# Substitutions in a minibinder against an archaeal GINS protein

The target is a GINS subunit domain-containing protein from Archaea.

Target sequence: MTTSFMEALYFEFENMPVRIVATRKIPEIKTPGLDIKEADEGMELTVNLWIAWELIEAGLARLSDGGISDEQWTQTHYRERVQPLGQPTALPEDFYSRAYVTFKQAEKSARDEASRASGRMKGRYRDIVESRIAKIMRLASAEAKADSRGLQPEEAVLYDELHKIIERWRSEMRELGGE

Starting binder sequence: MKKITHKQRKEFELKLPQDEQAARDAFKKYVKAVRDDEDITKAEKELYKAYTKYYRIVQEFNEQ

The two are predicted to dock like this:
Amino acid sequence: MTTSFMEALYFEFENMPVRIVATRKIPEIKTPGLDIKEADEGMELTVNLWIAWELIEAGLARLSDGGISDEQWTQTHYRERVQPLGQPTALPEDFYSRAYVTFKQAEKSARDEASRASGRMKGRYRDIVESRIAKIMRLASAEAKADSRGLQPEEAVLYDELHKIIERWRSEMRELGGE
Amino acid sequence: MKKITHKQRKEFELKLPQDEQAARDAFKKYVKAVRDDEDITKAEKELYKAYTKYYRIVQEFNEQ
Repeated sequence: MTTSFMEALYFEFENMPVRIVATRKIPEIKTPGLDIKEADEGMELTVNLWIAWELIEAGLARLSDGGISDEQWTQTHYRERVQPLGQPTALPEDFYSRAYVTFKQAEKSARDEASRASGRMKGRYRDIVESRIAKIMRLASAEAKADSRGLQPEEAVLYDELHKIIERWRSEMRELGGE
Repeated sequence: MKKITHKQRKEFELKLPQDEQAARDAFKKYVKAVRDDEDITKAEKELYKAYTKYYRIVQEFNEQ
């Protein structure tokens, strides 16, 4: 059952809400487990990430704020590197979902120039992720539960799990010492 | 809010990946039909069928 934690994280990520804008009319979908309102071109929808991806891949929608531009990658990468470990700063809204879609779209481009640009974006993303991990670990190790401001929804899920594990360990080690 | 038996949970865990994938595949086909301005009748019917099967179990989980 140890793989269930990673499967739960992936399931949570795929079902995170994402804001998209219809680029063409999307008919209403109403089923016992999937309810997507009819959307005219230009209307905003909030849907699960996997739904957003299918609509975007098909050209029926785009991310509300667009994909992550080269300027945003550079700015975000820089801000993460210069900020102190102690205080996570907010990433751009919907960062991980937008990154996911950006990378998936870059995979479909498939030419040398697109491949080099994709490599640079992936390098910056990797650095950002490592920076966020360090900051989340610091927050999760504190005994008091932190305010989730500055964390993406996906990061809050990771934070909650880490904090819970660490607090259980802390409690058991304190009990061992007679507390 | 969601109380289910151990047996129901095991059935959910065993069936969910297959039924979920089938529902996602049906959604992908439906979206392609919309993209291509094709008759969506068949794809819509398949989508409804796949989601009815998949989400009946999920709804039982959530409404326990």

All structures and binding effects described here are computed predictions; none has been measured.

## Round 1

Binder R24 forms a salt bridge with target E14 and rests on target W50, while binder F27 sits among target I29, L34, I36, W50, I51, E54 and L55. What does R24N+F27W do?

Prediction: Predicted affinity falls sharply, and the binder cannot be placed reliably. Asparagine loses the charge and tryptophan may be too bulky; either could be responsible. The starting design remains the parent.

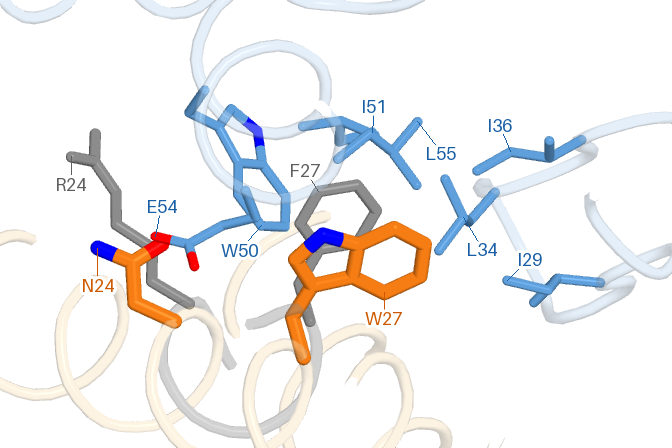
Binder R24N+F27W, with old side chains in gray, new ones in orange, and target residues including I29, W50 and L55 in blue. Here and below, any dashes link polar atoms that lie close in one sampled model; a bond that most other predictions lack is treated as absent in the text.

## Round 2

Binder V34 touches target P27 and L60 and shares a backbone hydrogen bond with target R24. The binder's own R24 pairs with target E14. How does R24K+V34P fare?

Prediction: There is a steep fall in predicted affinity, with no dependable binding mode, so the parent stays. Lysine keeps the charge, but proline may distort the first helix.

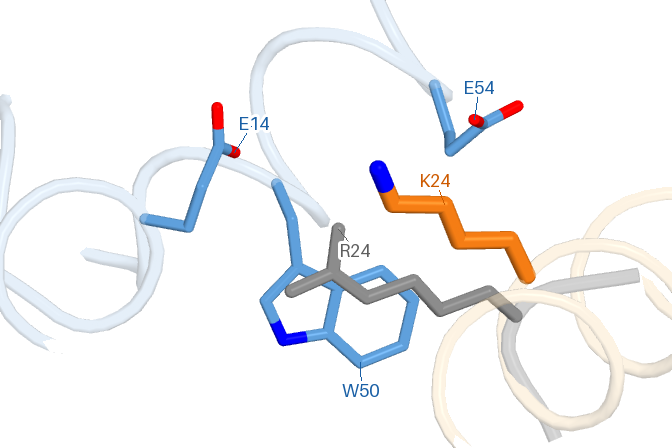
Binder R24K with target E14, W50 and E54.

## Round 3

Binder V31 leans on target L55, and binder T52 grazes target P32. What follows from V31A+T52S?

Prediction: Predicted affinity holds about level, and neither substitution is kept. A31 only brushes target E54, A58 and L60, while S52 settles against target P32. The binder gains contacts with target S4, F11 and E54, but its F27 loses target L34. These changes may offset each other.

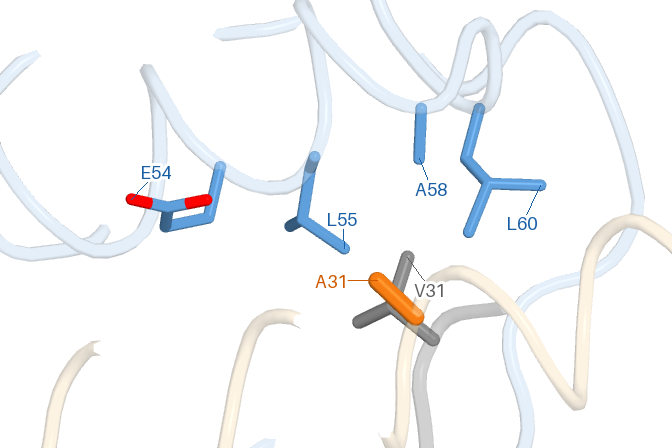
Binder V31A with target E54, L55, A58 and L60.

## Round 4

Binder R24 and F27 both touch target W50, one beside target E14 and the other within a largely hydrophobic patch. What happens with R24H+F27I?

Prediction: Predicted affinity falls far below that of the parent, which is retained. No trustworthy complex emerges. Histidine is shorter than arginine and mostly neutral, and isoleucine may fill the patch less well than a ring.

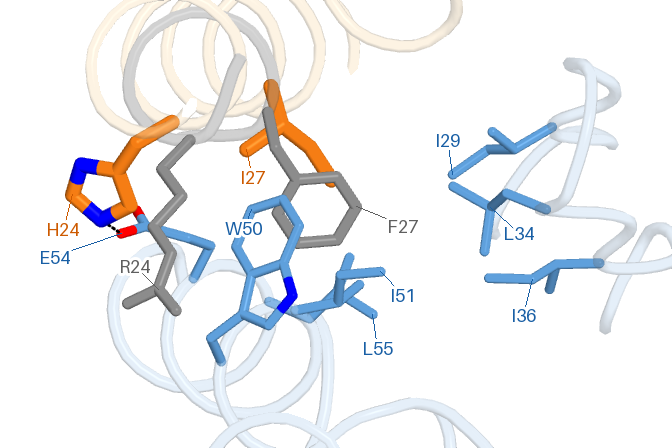
Binder R24H+F27I with target residues including I29, W50 and I51.

## Round 5

R24E+F27Y reverses the binder charge facing target E14 and adds a hydroxyl to the ring lying against target I51 and L55. What is the effect?

Prediction: The pair is discarded, as predicted affinity falls steeply and the binder's placement becomes uncertain. Repulsion from target E14 and burial of the hydroxyl are both plausible costs.

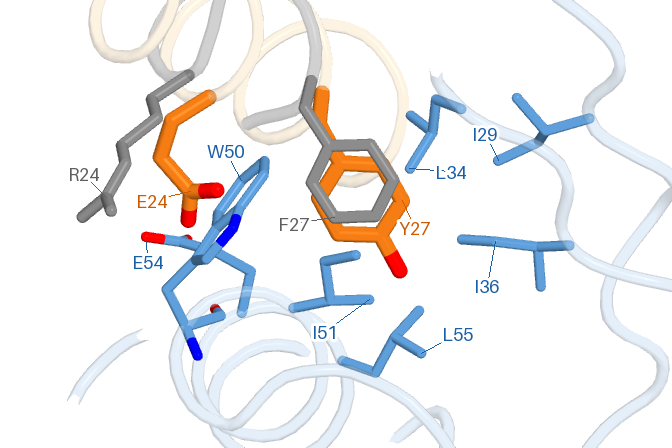
Binder R24E+F27Y, overlaid on the parent's pose, with target residues including I51, E54 and L55.

## Round 6

Binder Y51, on the second helix, meets target T31, G33, L34 and W50, sharing the last two with binder F27. What does F27K+Y51S bring?

Prediction: Predicted affinity falls heavily, leaving no credible arrangement of the chains, and the parent stands. Replacing both rings with charged or small polar groups probably strips away much of the hydrophobic interface.

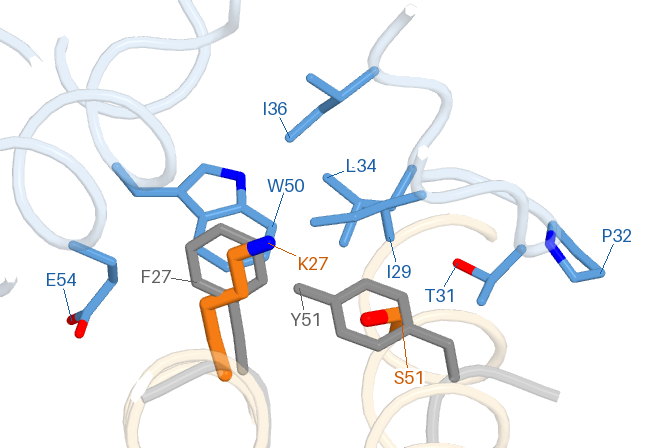
Binder F27K+Y51S with target residues including T31, L34 and W50.

## Round 7

Binder E20 skims target F11, and binder K28 lies against target E54. Does E20N+K28R change anything?

Prediction: Predicted affinity is essentially unchanged, so the parent continues. N20 has no lasting target contact, while R28 adds a salt bridge to target E54. That bridge may be worth little if water competes for the charges.

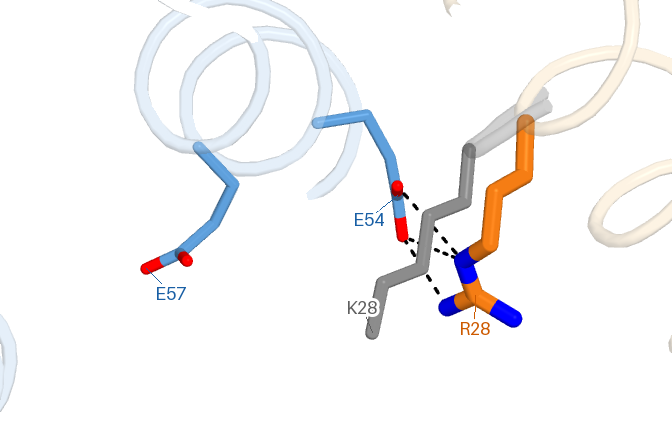
Binder K28R with target E54 and E57.

## Round 8

Binder F27 occupies the patch around target I29, I51 and L55, and binder Y55 rests on target P32. How does F27E+Y55W compare?

Prediction: A large fall in predicted affinity rules the pair out, and the binding geometry is unresolved. A carboxylate among hydrophobic residues, near target E54, is a likely cost, although the tryptophan's effect cannot be separated.

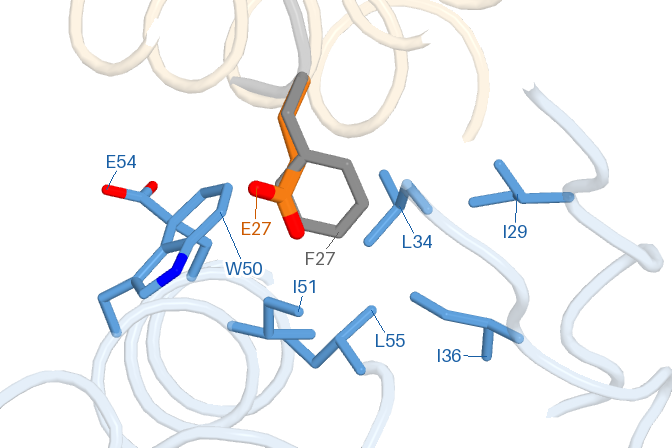
Binder F27E, overlaid on the parent's pose, with target residues including I29, I51 and E54.

## Round 9

Binder E20 makes only glancing contact with target F11, while binder Y55 covers target P32. What comes of E20Y+Y55H?

Prediction: Predicted affinity rises, and this variant becomes the parent. Y20 lies against target F11 and W50, and H55 reaches target P32 and G33, although binder F27 loses target L34 and I36. A ring at position 20 plausibly suits its aromatic neighbors better than glutamate, but either substitution may contribute.

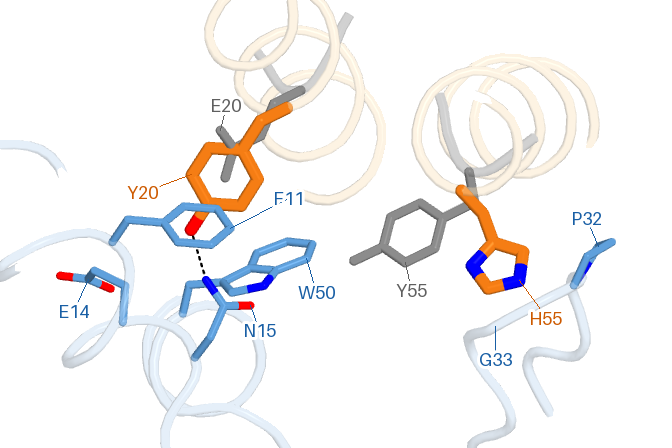
Binder E20Y+Y55H with target residues including F11, W50, P32 and G33.

## Round 10

Binder Y30 contacts target I29, and binder T52 just reaches target P32. What does Y30F+T52S do?

Prediction: Both substitutions enter the parent, because predicted affinity rises. F30 touches target P27 as well as I29, and S52 fits against target P32. Losing the tyrosine hydroxyl may suit this nonpolar surface. T52S accompanied no gain in round 3, which points toward Y30F without isolating it.

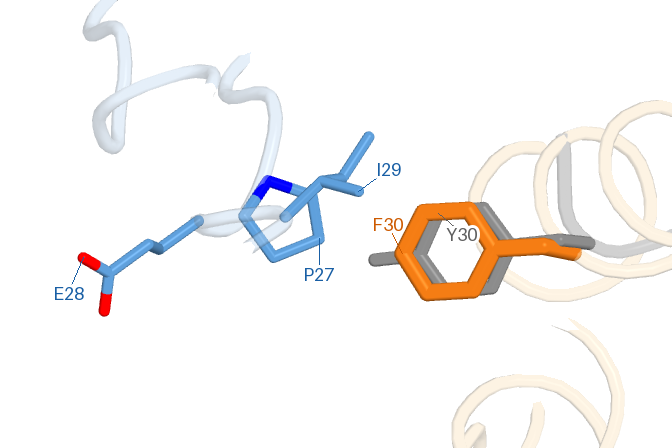
Binder Y30F with target P27, E28 and I29.

## Round 11

Binder M1 has no stable target contact, and binder V31 now touches target E54 and L55. What results from M1Q+V31M?

Prediction: Predicted affinity falls, and the parent is kept. Q1 stays unengaged, while M31 meets target L55 and L60. Despite some gains elsewhere, binder Y20 loses a hydrogen bond to target N15, and binder I40 loses target P27. The longer side chain at 31 may nudge the interface out of alignment.

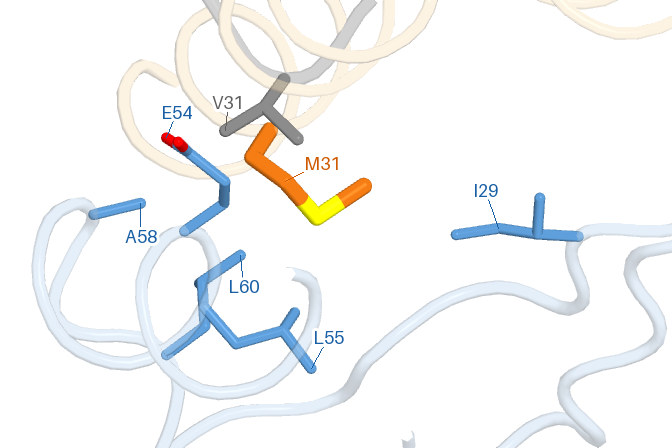
Binder V31M with target residues including E54, L55 and L60.

## Round 12

Binder E13 hydrogen-bonds to target S4. Binder Y20 does so to target N15 while touching target F11 and W50. How does E13H+Y20M perform?

Prediction: The variant is set aside as predicted affinity falls. H13 contacts target A8, and M20 contacts target F11, E14 and W50. Losing the hydrogen bonds and the tyrosine ring may outweigh the contacts gained.

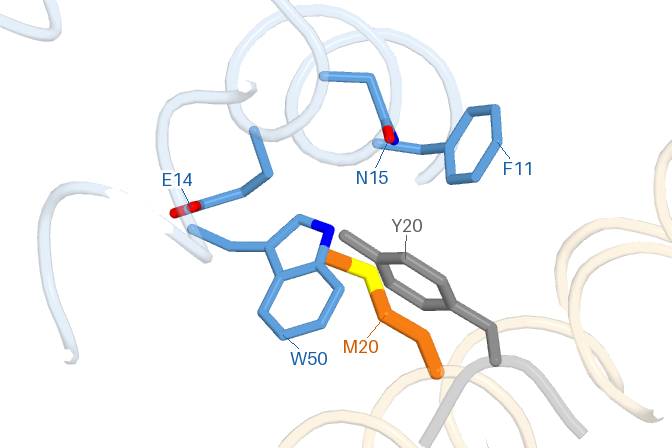
Binder Y20M with target F11, E14, N15 and W50.

## Round 13

Binder Q8 makes no persistent target contact, whereas binder V31 sits against target E54 and L55. What is the effect of Q8E+V31A?

Prediction: Predicted affinity rises, giving a new parent. E8 remains free of the target, and A31 lightly touches target E54, A58 and L60. Binder R24 and K28 both gain salt bridges to target E54, though binder Y20 loses its bond to target N15. Alanine may let these charges approach more closely. Since V31A accompanied no gain in round 3, the surrounding sequence or Q8E may also matter.

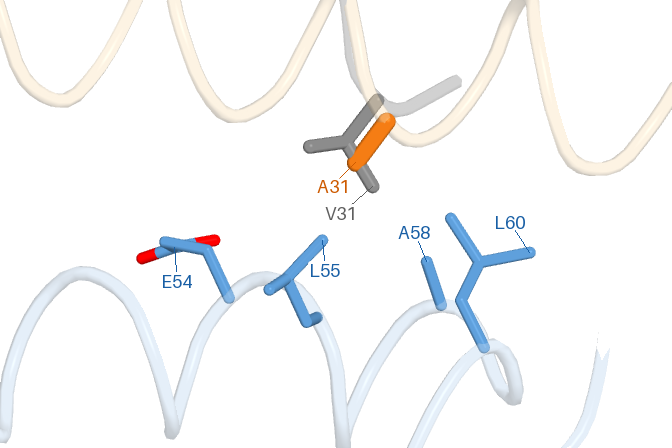
Binder V31A beside target E54, L55, A58 and L60.

## Round 14

Binder A23 grazes target W50. Binder R35 touches target A58 and has a backbone hydrogen bond with target R24. What happens with A23F+R35Y?

Prediction: Predicted affinity falls sharply, and neither substitution is adopted. F23 reaches target L34 and W50, while Y35 keeps the backbone bond and spreads over target R24, A58, G59 and L60. However, binder Y51 loses target W50, and binder V34 loses its bond to target R24. The added bulk may displace more useful interactions.

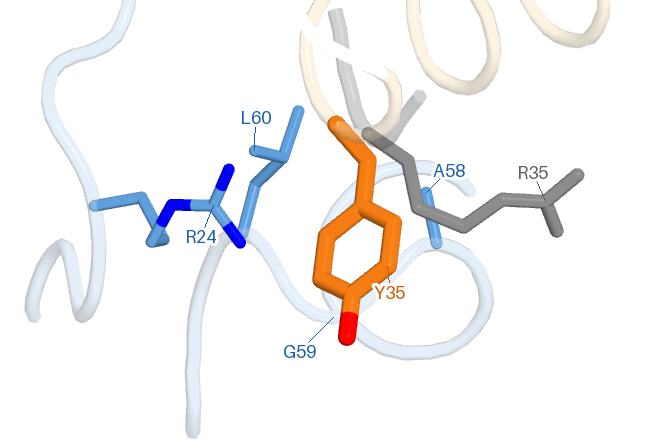
Binder R35Y with target R24, A58, G59 and L60.

## Round 15

Binder K2 has no regular partner on the target, and binder E44 only brushes target E28. Where does K2Q+E44D lead?

Prediction: Predicted affinity stays about the same, and the parent carries on. Neither new residue holds a target contact, suggesting that these positions contribute little.

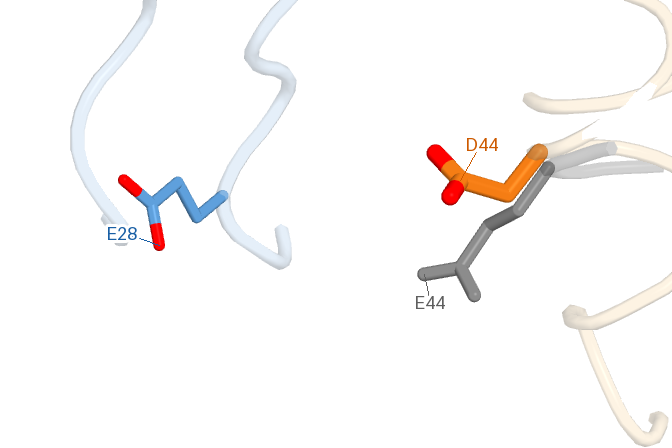
Binder E44D with target E28.

## Round 16

Neither T5 nor K32 of the binder consistently touches the target. What does T5S+K32N do?

Prediction: No appreciable change in predicted affinity follows, so the parent remains. S5 is unengaged and N32 merely skims target A58, as might be expected of peripheral positions.

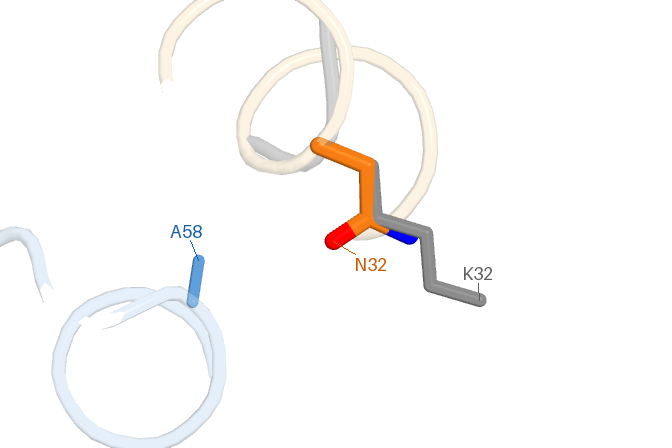
Binder K32N with target A58.

## Round 17

Binder L16 rests on target F11, while binder R24 forms salt bridges with target E14 and E54 and lies along target W50. How does L16R+R24K fare?

Prediction: Predicted affinity falls, and the pair is dropped. R16 loses target F11, and K24 keeps target E14 and W50 but not E54. The binder shifts, bringing its H6 and K10 to target F11 and breaking its K28 bridge to target E54. Lysine may not span both acids as arginine does, though losing leucine could also matter.

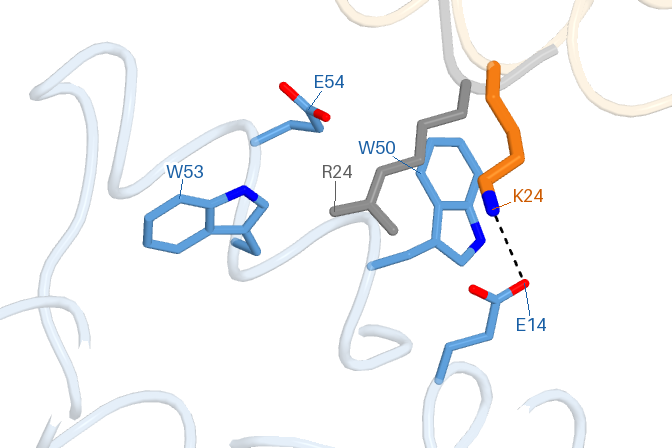
Binder R24K with target E14, W50, W53 and E54.

## Round 18

Binder Y20 contacts target F11 and W50, and binder F30 contacts target P27 and I29. What follows from Y20K+F30I?

Prediction: Predicted affinity falls steeply, leaving the parent in place. K20 only grazes target E14, and I30 keeps target I29 but loses P27. New contacts with target K30 and T31 apparently cannot make up for the missing rings.

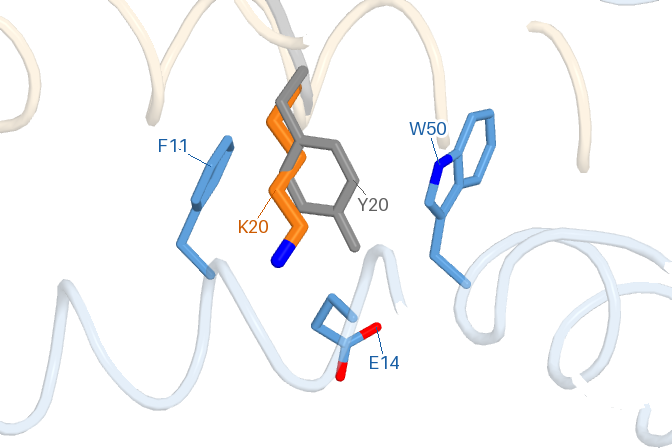
Binder Y20K with target F11, E14 and W50.

## The resulting design

The best design overall comes from round 13. It carries Q8E+E20Y+Y30F+V31A+T52S+Y55H, with a confidently modelled interface and predicted affinity far above that of the start.

Final binder sequence: MKKITHKERKEFELKLPQDYQAARDAFKKFAKAVRDDEDITKAEKELYKAYSKYHRIVQEFNEQ

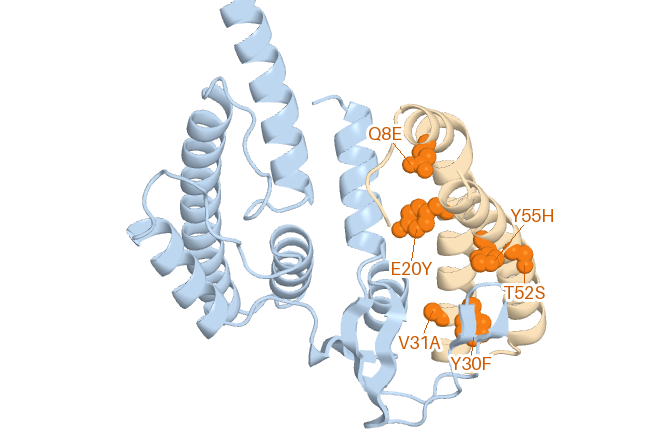
The final complex, with the target in pale blue, the binder in pale orange, and side chains that differ from the start as orange spheres.

## What this target wants from a binder

Because substitutions come in pairs, preferences at single positions are inferences. The predictions favor an aromatic face on the binder's first helix: Y20 against target F11 and W50, F27 among target I29, W50, I51 and L55, and F30 against target P27 and I29. Alongside it, they favor arginine at binder position 24, bridging target E14 and E54, lysine or arginine at 28, and a small side chain at 31.

Binder V34, R35 and D37 hold target R24 through backbone hydrogen bonds and a salt bridge. On the second helix, the rings of binder Y48, Y51 and H55 cover target T31 through L34, and binder Y54 meets target F11.

The predictions argue against replacing binder R24 or F27, removing the rings at 20 and 30, putting proline at 34, and adding bulk at 31 or at 23 and 35 together. Extra contacts do not ensure higher predicted affinity, especially when existing ones are lost.